The starting design was an 82-residue minibinder that lay with its third and fourth helices against a four helix bundle protein from Pseudoalteromonas.

Target sequence: MTRESNKERVRFLDISRSSLAEARTQIYIGIDINYINKNIGVQWINETIELSKMLTALKEKIKADS

Starting binder: SFLRKLASILERAAKSPDSPEAVREAIKEAVDLVDSDDDDDDEIVKMIKRLLKLLEGQDIDEPLVVLVAKLVTAILPILKAQ

Backbone model:
């Protein structure tokens, strides 16, 4: 894995983290306006939070291995 | 490969964010692929499998289809980073 390839991987992970944050905001709104069941929406929110943490850890690992 | 096939399926849903039928079909196909006998499960892949199964359990209709497409779009770069 080249240094340029790792920069591309980090870029992809940053894009995903941004998109997850935006989706999370929309889930909160959907719960508020009763489009999404609250229990289901909270479950989705928790999963996006955990995924975001794992993406941050992977990004740091890739940068440390570069 | 599994990750490449999964990305291809999810890419189709991401490109049709206004079609509940297209999004439902892609999620079902993705879950069927995930249920295939593949044991190469790191922690991030396990999380993606769990999220996809949560999405499959939902009745994806007009209010939800855009959100689900956004979640799918958020997942795609993760697969490309693997």

Binder helix 3 ran along the target from Q43 to L58, with binder R50 forming a salt bridge to target E47. Helix 4 covered the target from R9 to I27, and leucines from both helices gathered around target W44. Every structure and effect on binding described here was computed by a predictive model, and none was measured. Each mutant was compared with its parent, the best design up to that point.

## Mutant 1: K70A

K70A, in helix 4, ranked better than the starting design. The lysine had formed a salt bridge with target E22 and rested against Q26, whereas alanine only grazed target A23 and Q26. The ion pair may not have repaid the cost of confining a long, charged side chain. This mutant became the parent.

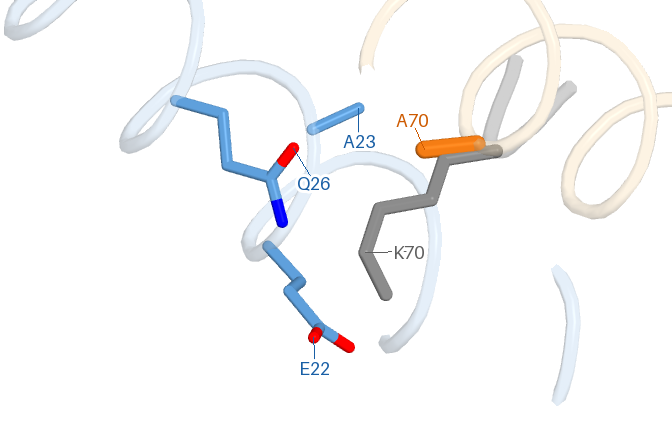
K70A near target E22, A23 and Q26, with the old side chain gray, the new one orange and target residues blue. In every panel, a dashed line is a polar contact in that particular model; only those that persist from model to model count as bonds in the text.

## Mutant 2: L51A

L51A, in helix 3, ranked worse. Although the leucine had only brushed target W44 and E47, the mutant could not be placed reliably on the target. Its bulk may have supported the neighboring interface residues.

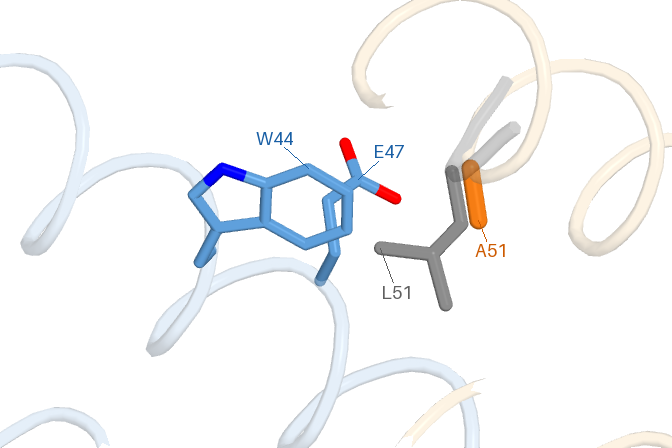
L51A beside target W44 and E47.

## Mutant 3: L71Q

With L71Q in helix 4, predicted affinity decreased. Leucine had packed against target A23 and W44. Glutamine gained a hydrogen bond to the tryptophan but lost the alanine contact, suggesting that a polar amide was a poor trade for hydrophobic packing here.

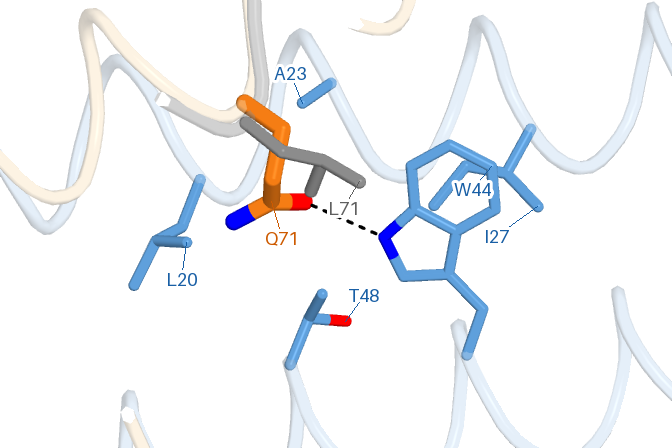
L71Q among target L20, A23, I27, W44 and T48.

## Mutant 4: L54A

The helix 3 substitution L54A ranked about level with the parent and was not kept. Leucine had lain against target Q43, W44 and E47, while alanine scarcely reached the first two. That packing apparently contributed little, or was offset by a new contact between binder L51 and target E47.

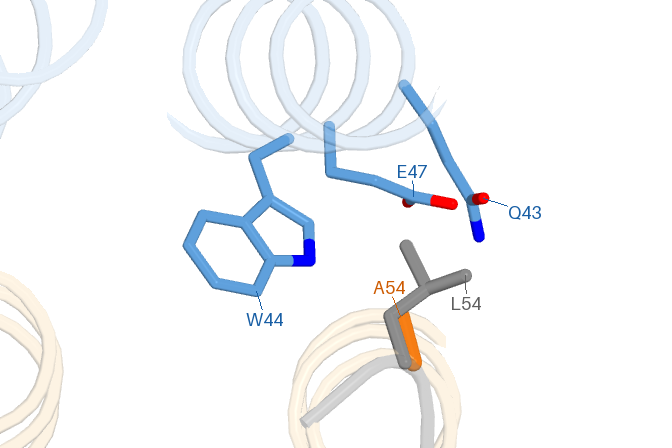
L54A next to target Q43, W44 and E47.

## Mutant 5: A81K

A81K, at the end of helix 4, ranked far lower. Alanine had nestled against target R9 and L13, with a backbone hydrogen bond to R9. Lysine yielded no dependable complex, perhaps because this close approach left no room for a long, charged side chain.

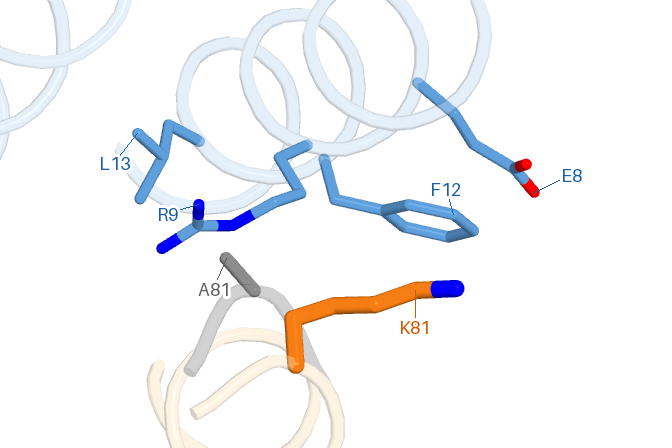
A81K with target E8, R9, F12 and L13.

## Mutant 6: Q58L

Q58L, in the loop after helix 3, underperformed in silico. Both side chains contacted target I40 and W44, so the local contacts did not explain the decline. Elsewhere, binder L51 gained packing against target E47, while binder R50 lost it and binder L64 left target W44.

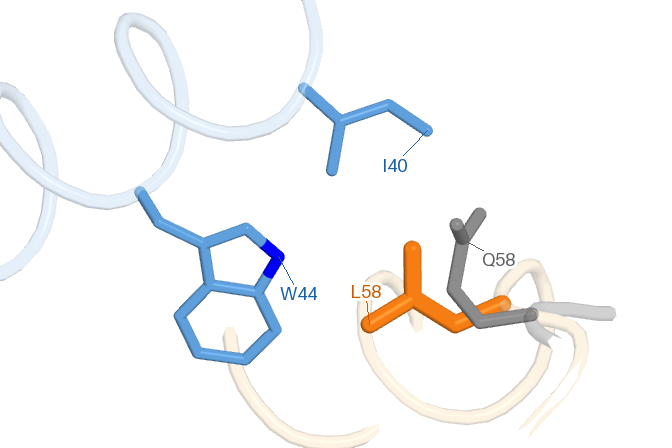
Q58L beside target I40 and W44.

## Mutant 7: M47R

Predicted affinity increased greatly with M47R in helix 3. Methionine had lain across target E47, E50, L51 and M54. Arginine kept the last three contacts and formed a salt bridge with target E47. Its aliphatic stem probably stood in for methionine while its positive tip complemented the acidic patch. The new parent carried K70A and M47R.

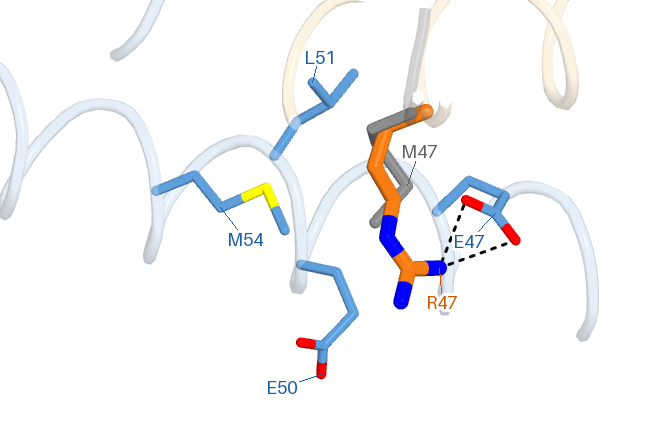
M47R among target E47, E50, L51 and M54.

## Mutant 8: P77G

P77G, in helix 4, was computed to be highly unfavorable. Proline had fitted against target F12, I15 and S16, but glycine only skimmed target F12, L13 and S16. The binder shifted, and its E43 and I44 lost contact with target M54. Removing the ring likely cost both nonpolar surface and rigidity.

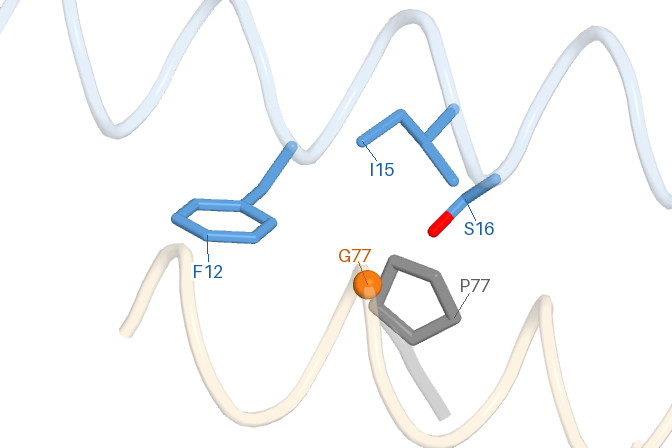
P77G near target F12, I15 and S16.

## Mutant 9: L76F

L76F, also in helix 4, ranked far worse. Leucine had made no consistent contact, whereas phenylalanine reached target L20, A23 and T48 in an altered pose. Helix 3 lost packing against target E47, M54 and L55, so accommodating the ring seemed to cost more than it gained.

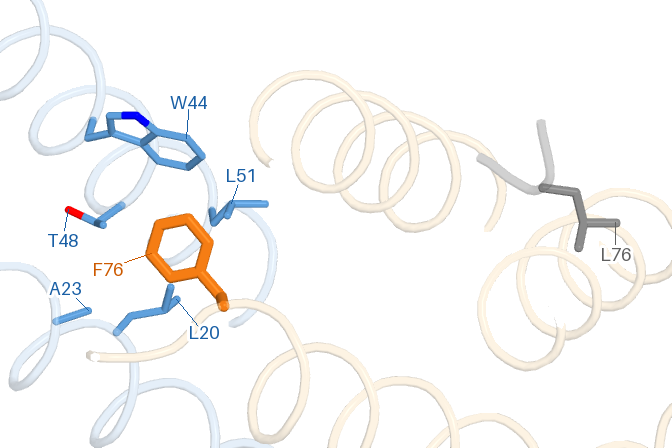
L76F with target L20, A23, W44, T48 and L51, the old binder superimposed on the new pose.

## Mutant 10: L51Y, L54Y, L55K and P77E

Combining L51Y, L54Y and L55K in helix 3 with P77E in helix 4 sharply decreased predicted affinity. The leucines had bordered target W44, and the proline had met target F12, I15 and S16. With bulky or charged replacements, no reliable arrangement emerged. The loss could not be assigned to any one substitution.

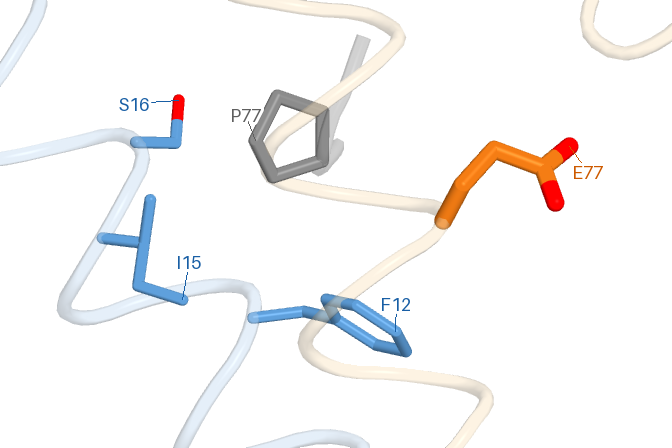
P77E near target F12, I15 and S16, with the mutant overlaid on the parent's pose.

## Mutant 11: L55I

L55I, in helix 3, ranked lower. Isoleucine retained leucine's contact with target W44, but the binder moved, separating its P63 from target Y35 and its L67 from target I27 and I36. Branching closer to the backbone may have changed the fit around the tryptophan.

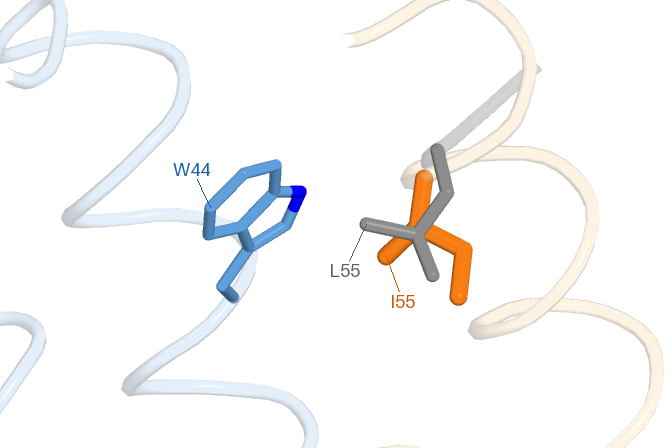
L55I beside target W44.

## Mutant 12: A81D

A81D, in helix 4, underperformed severely in silico. Alanine's close fit against target R9 and L13 gave way to an uncertain placement, even though aspartate might have paired with the arginine. Together with A81K, this suggested a need for a small, uncharged residue.

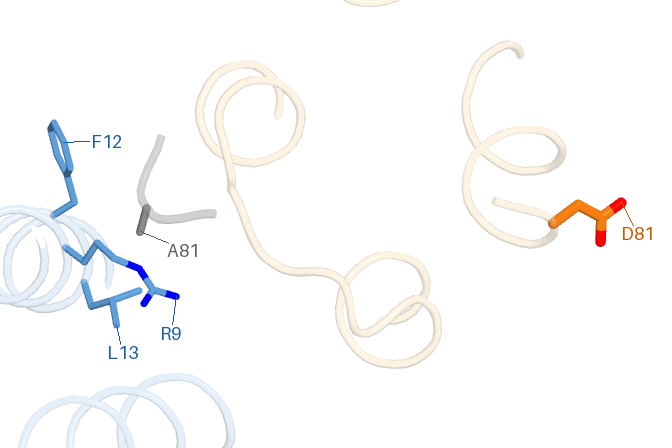
A81D near target R9, F12 and L13, with the mutant overlaid on the parent's pose.

## Mutant 13: L51E

L51E, in helix 3, ranked far worse. Leucine had lightly touched target W44, E47 and L51, and glutamate left the complex poorly defined. As with L51A, nonpolar bulk seemed to matter, and repulsion from target E47 may have added to the penalty.

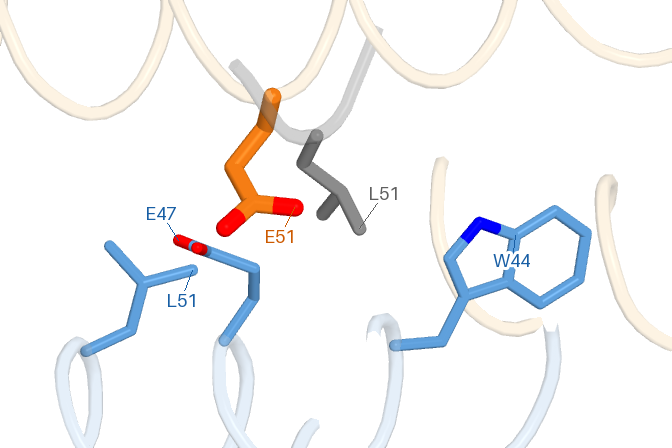
Binder L51E with target W44, E47 and L51.

## Mutant 14: K80I

Predicted affinity decreased steeply with K80I in helix 4. Lysine had leaned on target F12, but the isoleucine mutant had no trustworthy pose. A flexible chain could perhaps lie along the ring with its charge in solvent, in a way a short, branched one could not.

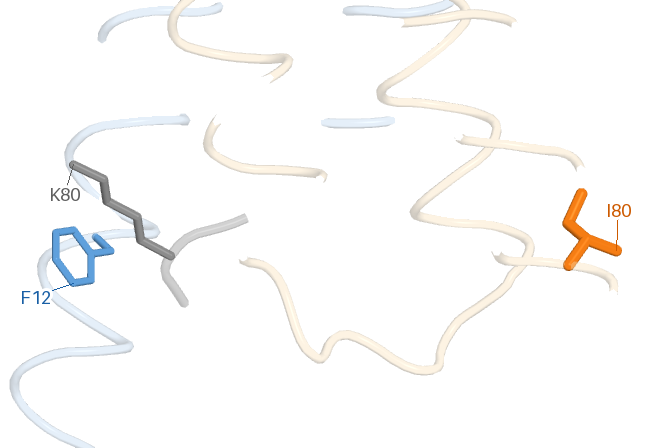
K80I beside target F12, with the mutant overlaid on the parent's pose.

## Mutant 15: L67G

L67G, in helix 4, left the ranking essentially unchanged and was not carried forward. Leucine had contacted target I27, I36 and W44, while glycine merely grazed target Q26. Binder V68 now packed against target W44, possibly compensating.

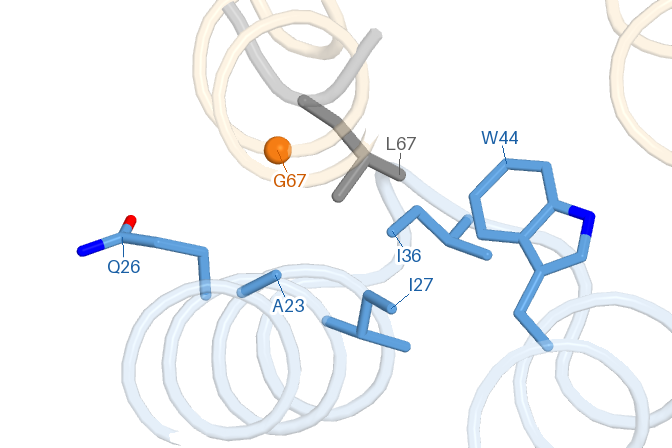
L67G among target A23, Q26, I27, I36 and W44.

## Mutant 16: P63Q, L64S, V66T and L67Q

Together, P63Q, L64S, V66T and L67Q, spanning the loop and the start of helix 4, outperformed the parent in silico and were kept. Binder Q63 preserved the contact with target Y35, S64 gave up target I36 and W44, and T66 still only brushed target Q26. Binder Q67 lost target W44 but retained I27 and I36, adding packing against Q26 and a hydrogen bond to its backbone.

Nearby, binder V68 gained contact with target W44, and binder L71 with target I27. The hydrogen bond and repacking may both have helped, but no substitution was tested alone.

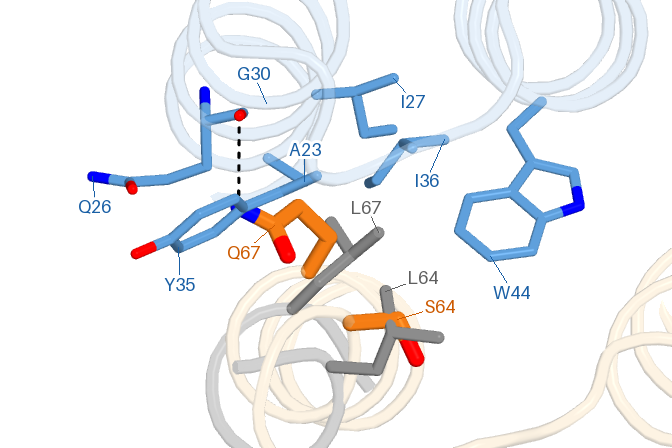
L67Q and L64S with target Q26, I27, Y35, I36, W44 and their neighbors.

## Mutant 17: I60Q

The loop substitution I60Q was computed to be unfavorable. Neither side chain consistently touched the target, yet helix 3 lost packing against target E47 and L58 while gaining some against W44. The effect was presumably indirect, perhaps through the shape of the loop.

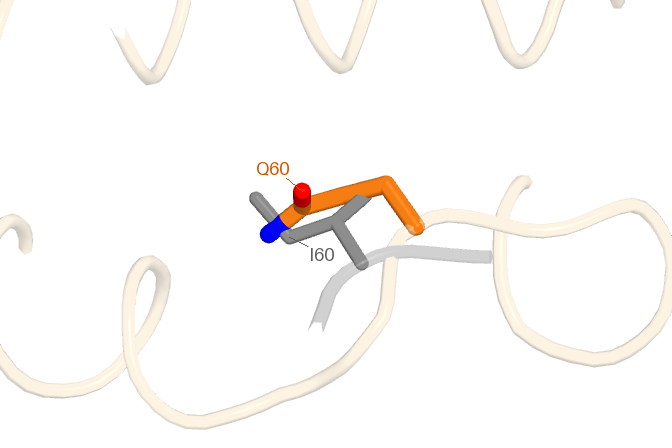
I60Q, with no target residue close enough to be drawn.

## What the predictions favored

Mutant 16 was the best design overall and ranked far higher than the start, with a confidently predicted interface. It carried M47R, P63Q, L64S, V66T, L67Q and K70A.

Final binder: SFLRKLASILERAAKSPDSPEAVREAIKEAVDLVDSDDDDDDEIVKRIKRLLKLLEGQDIDEQSVTQVAALVTAILPILKAQ

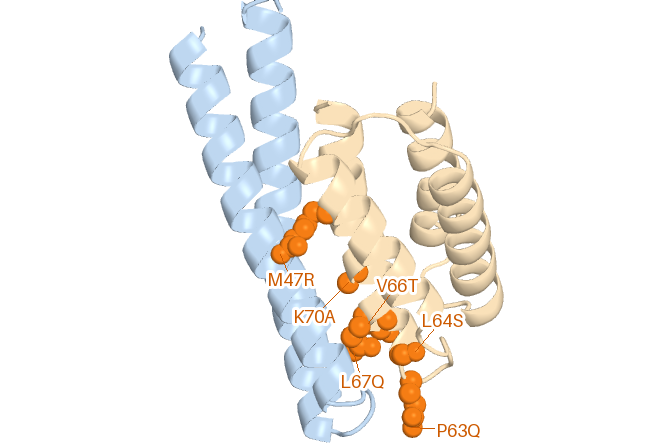
The final complex, with the target pale blue, the binder pale orange and side chains that differ from the start as orange spheres.

On helix 3, the predictions favored arginines at binder positions 47 and 50, facing target E47. Around target W44 they favored leucine at binder positions 51, 55 and 71, with glutamine over leucine at 58. Against the target stretch from R9 to S16, they favored the binder's compact P77, flexible K80 and small A81. Alanine was preferred to lysine at binder position 70, the leucines at 54 and 67 were individually dispensable, and polar residues at 63, 64, 66 and 67 were favorable as a group.

The changes to avoid, according to the predictions, were shrinking or charging binder position 51, a polar residue at 71, beta branching at 55 or 80, an aromatic ring at 76, glycine at 77 and either charge at 81. Binder I60 and L76 were also best retained, although neither made steady contact with the target.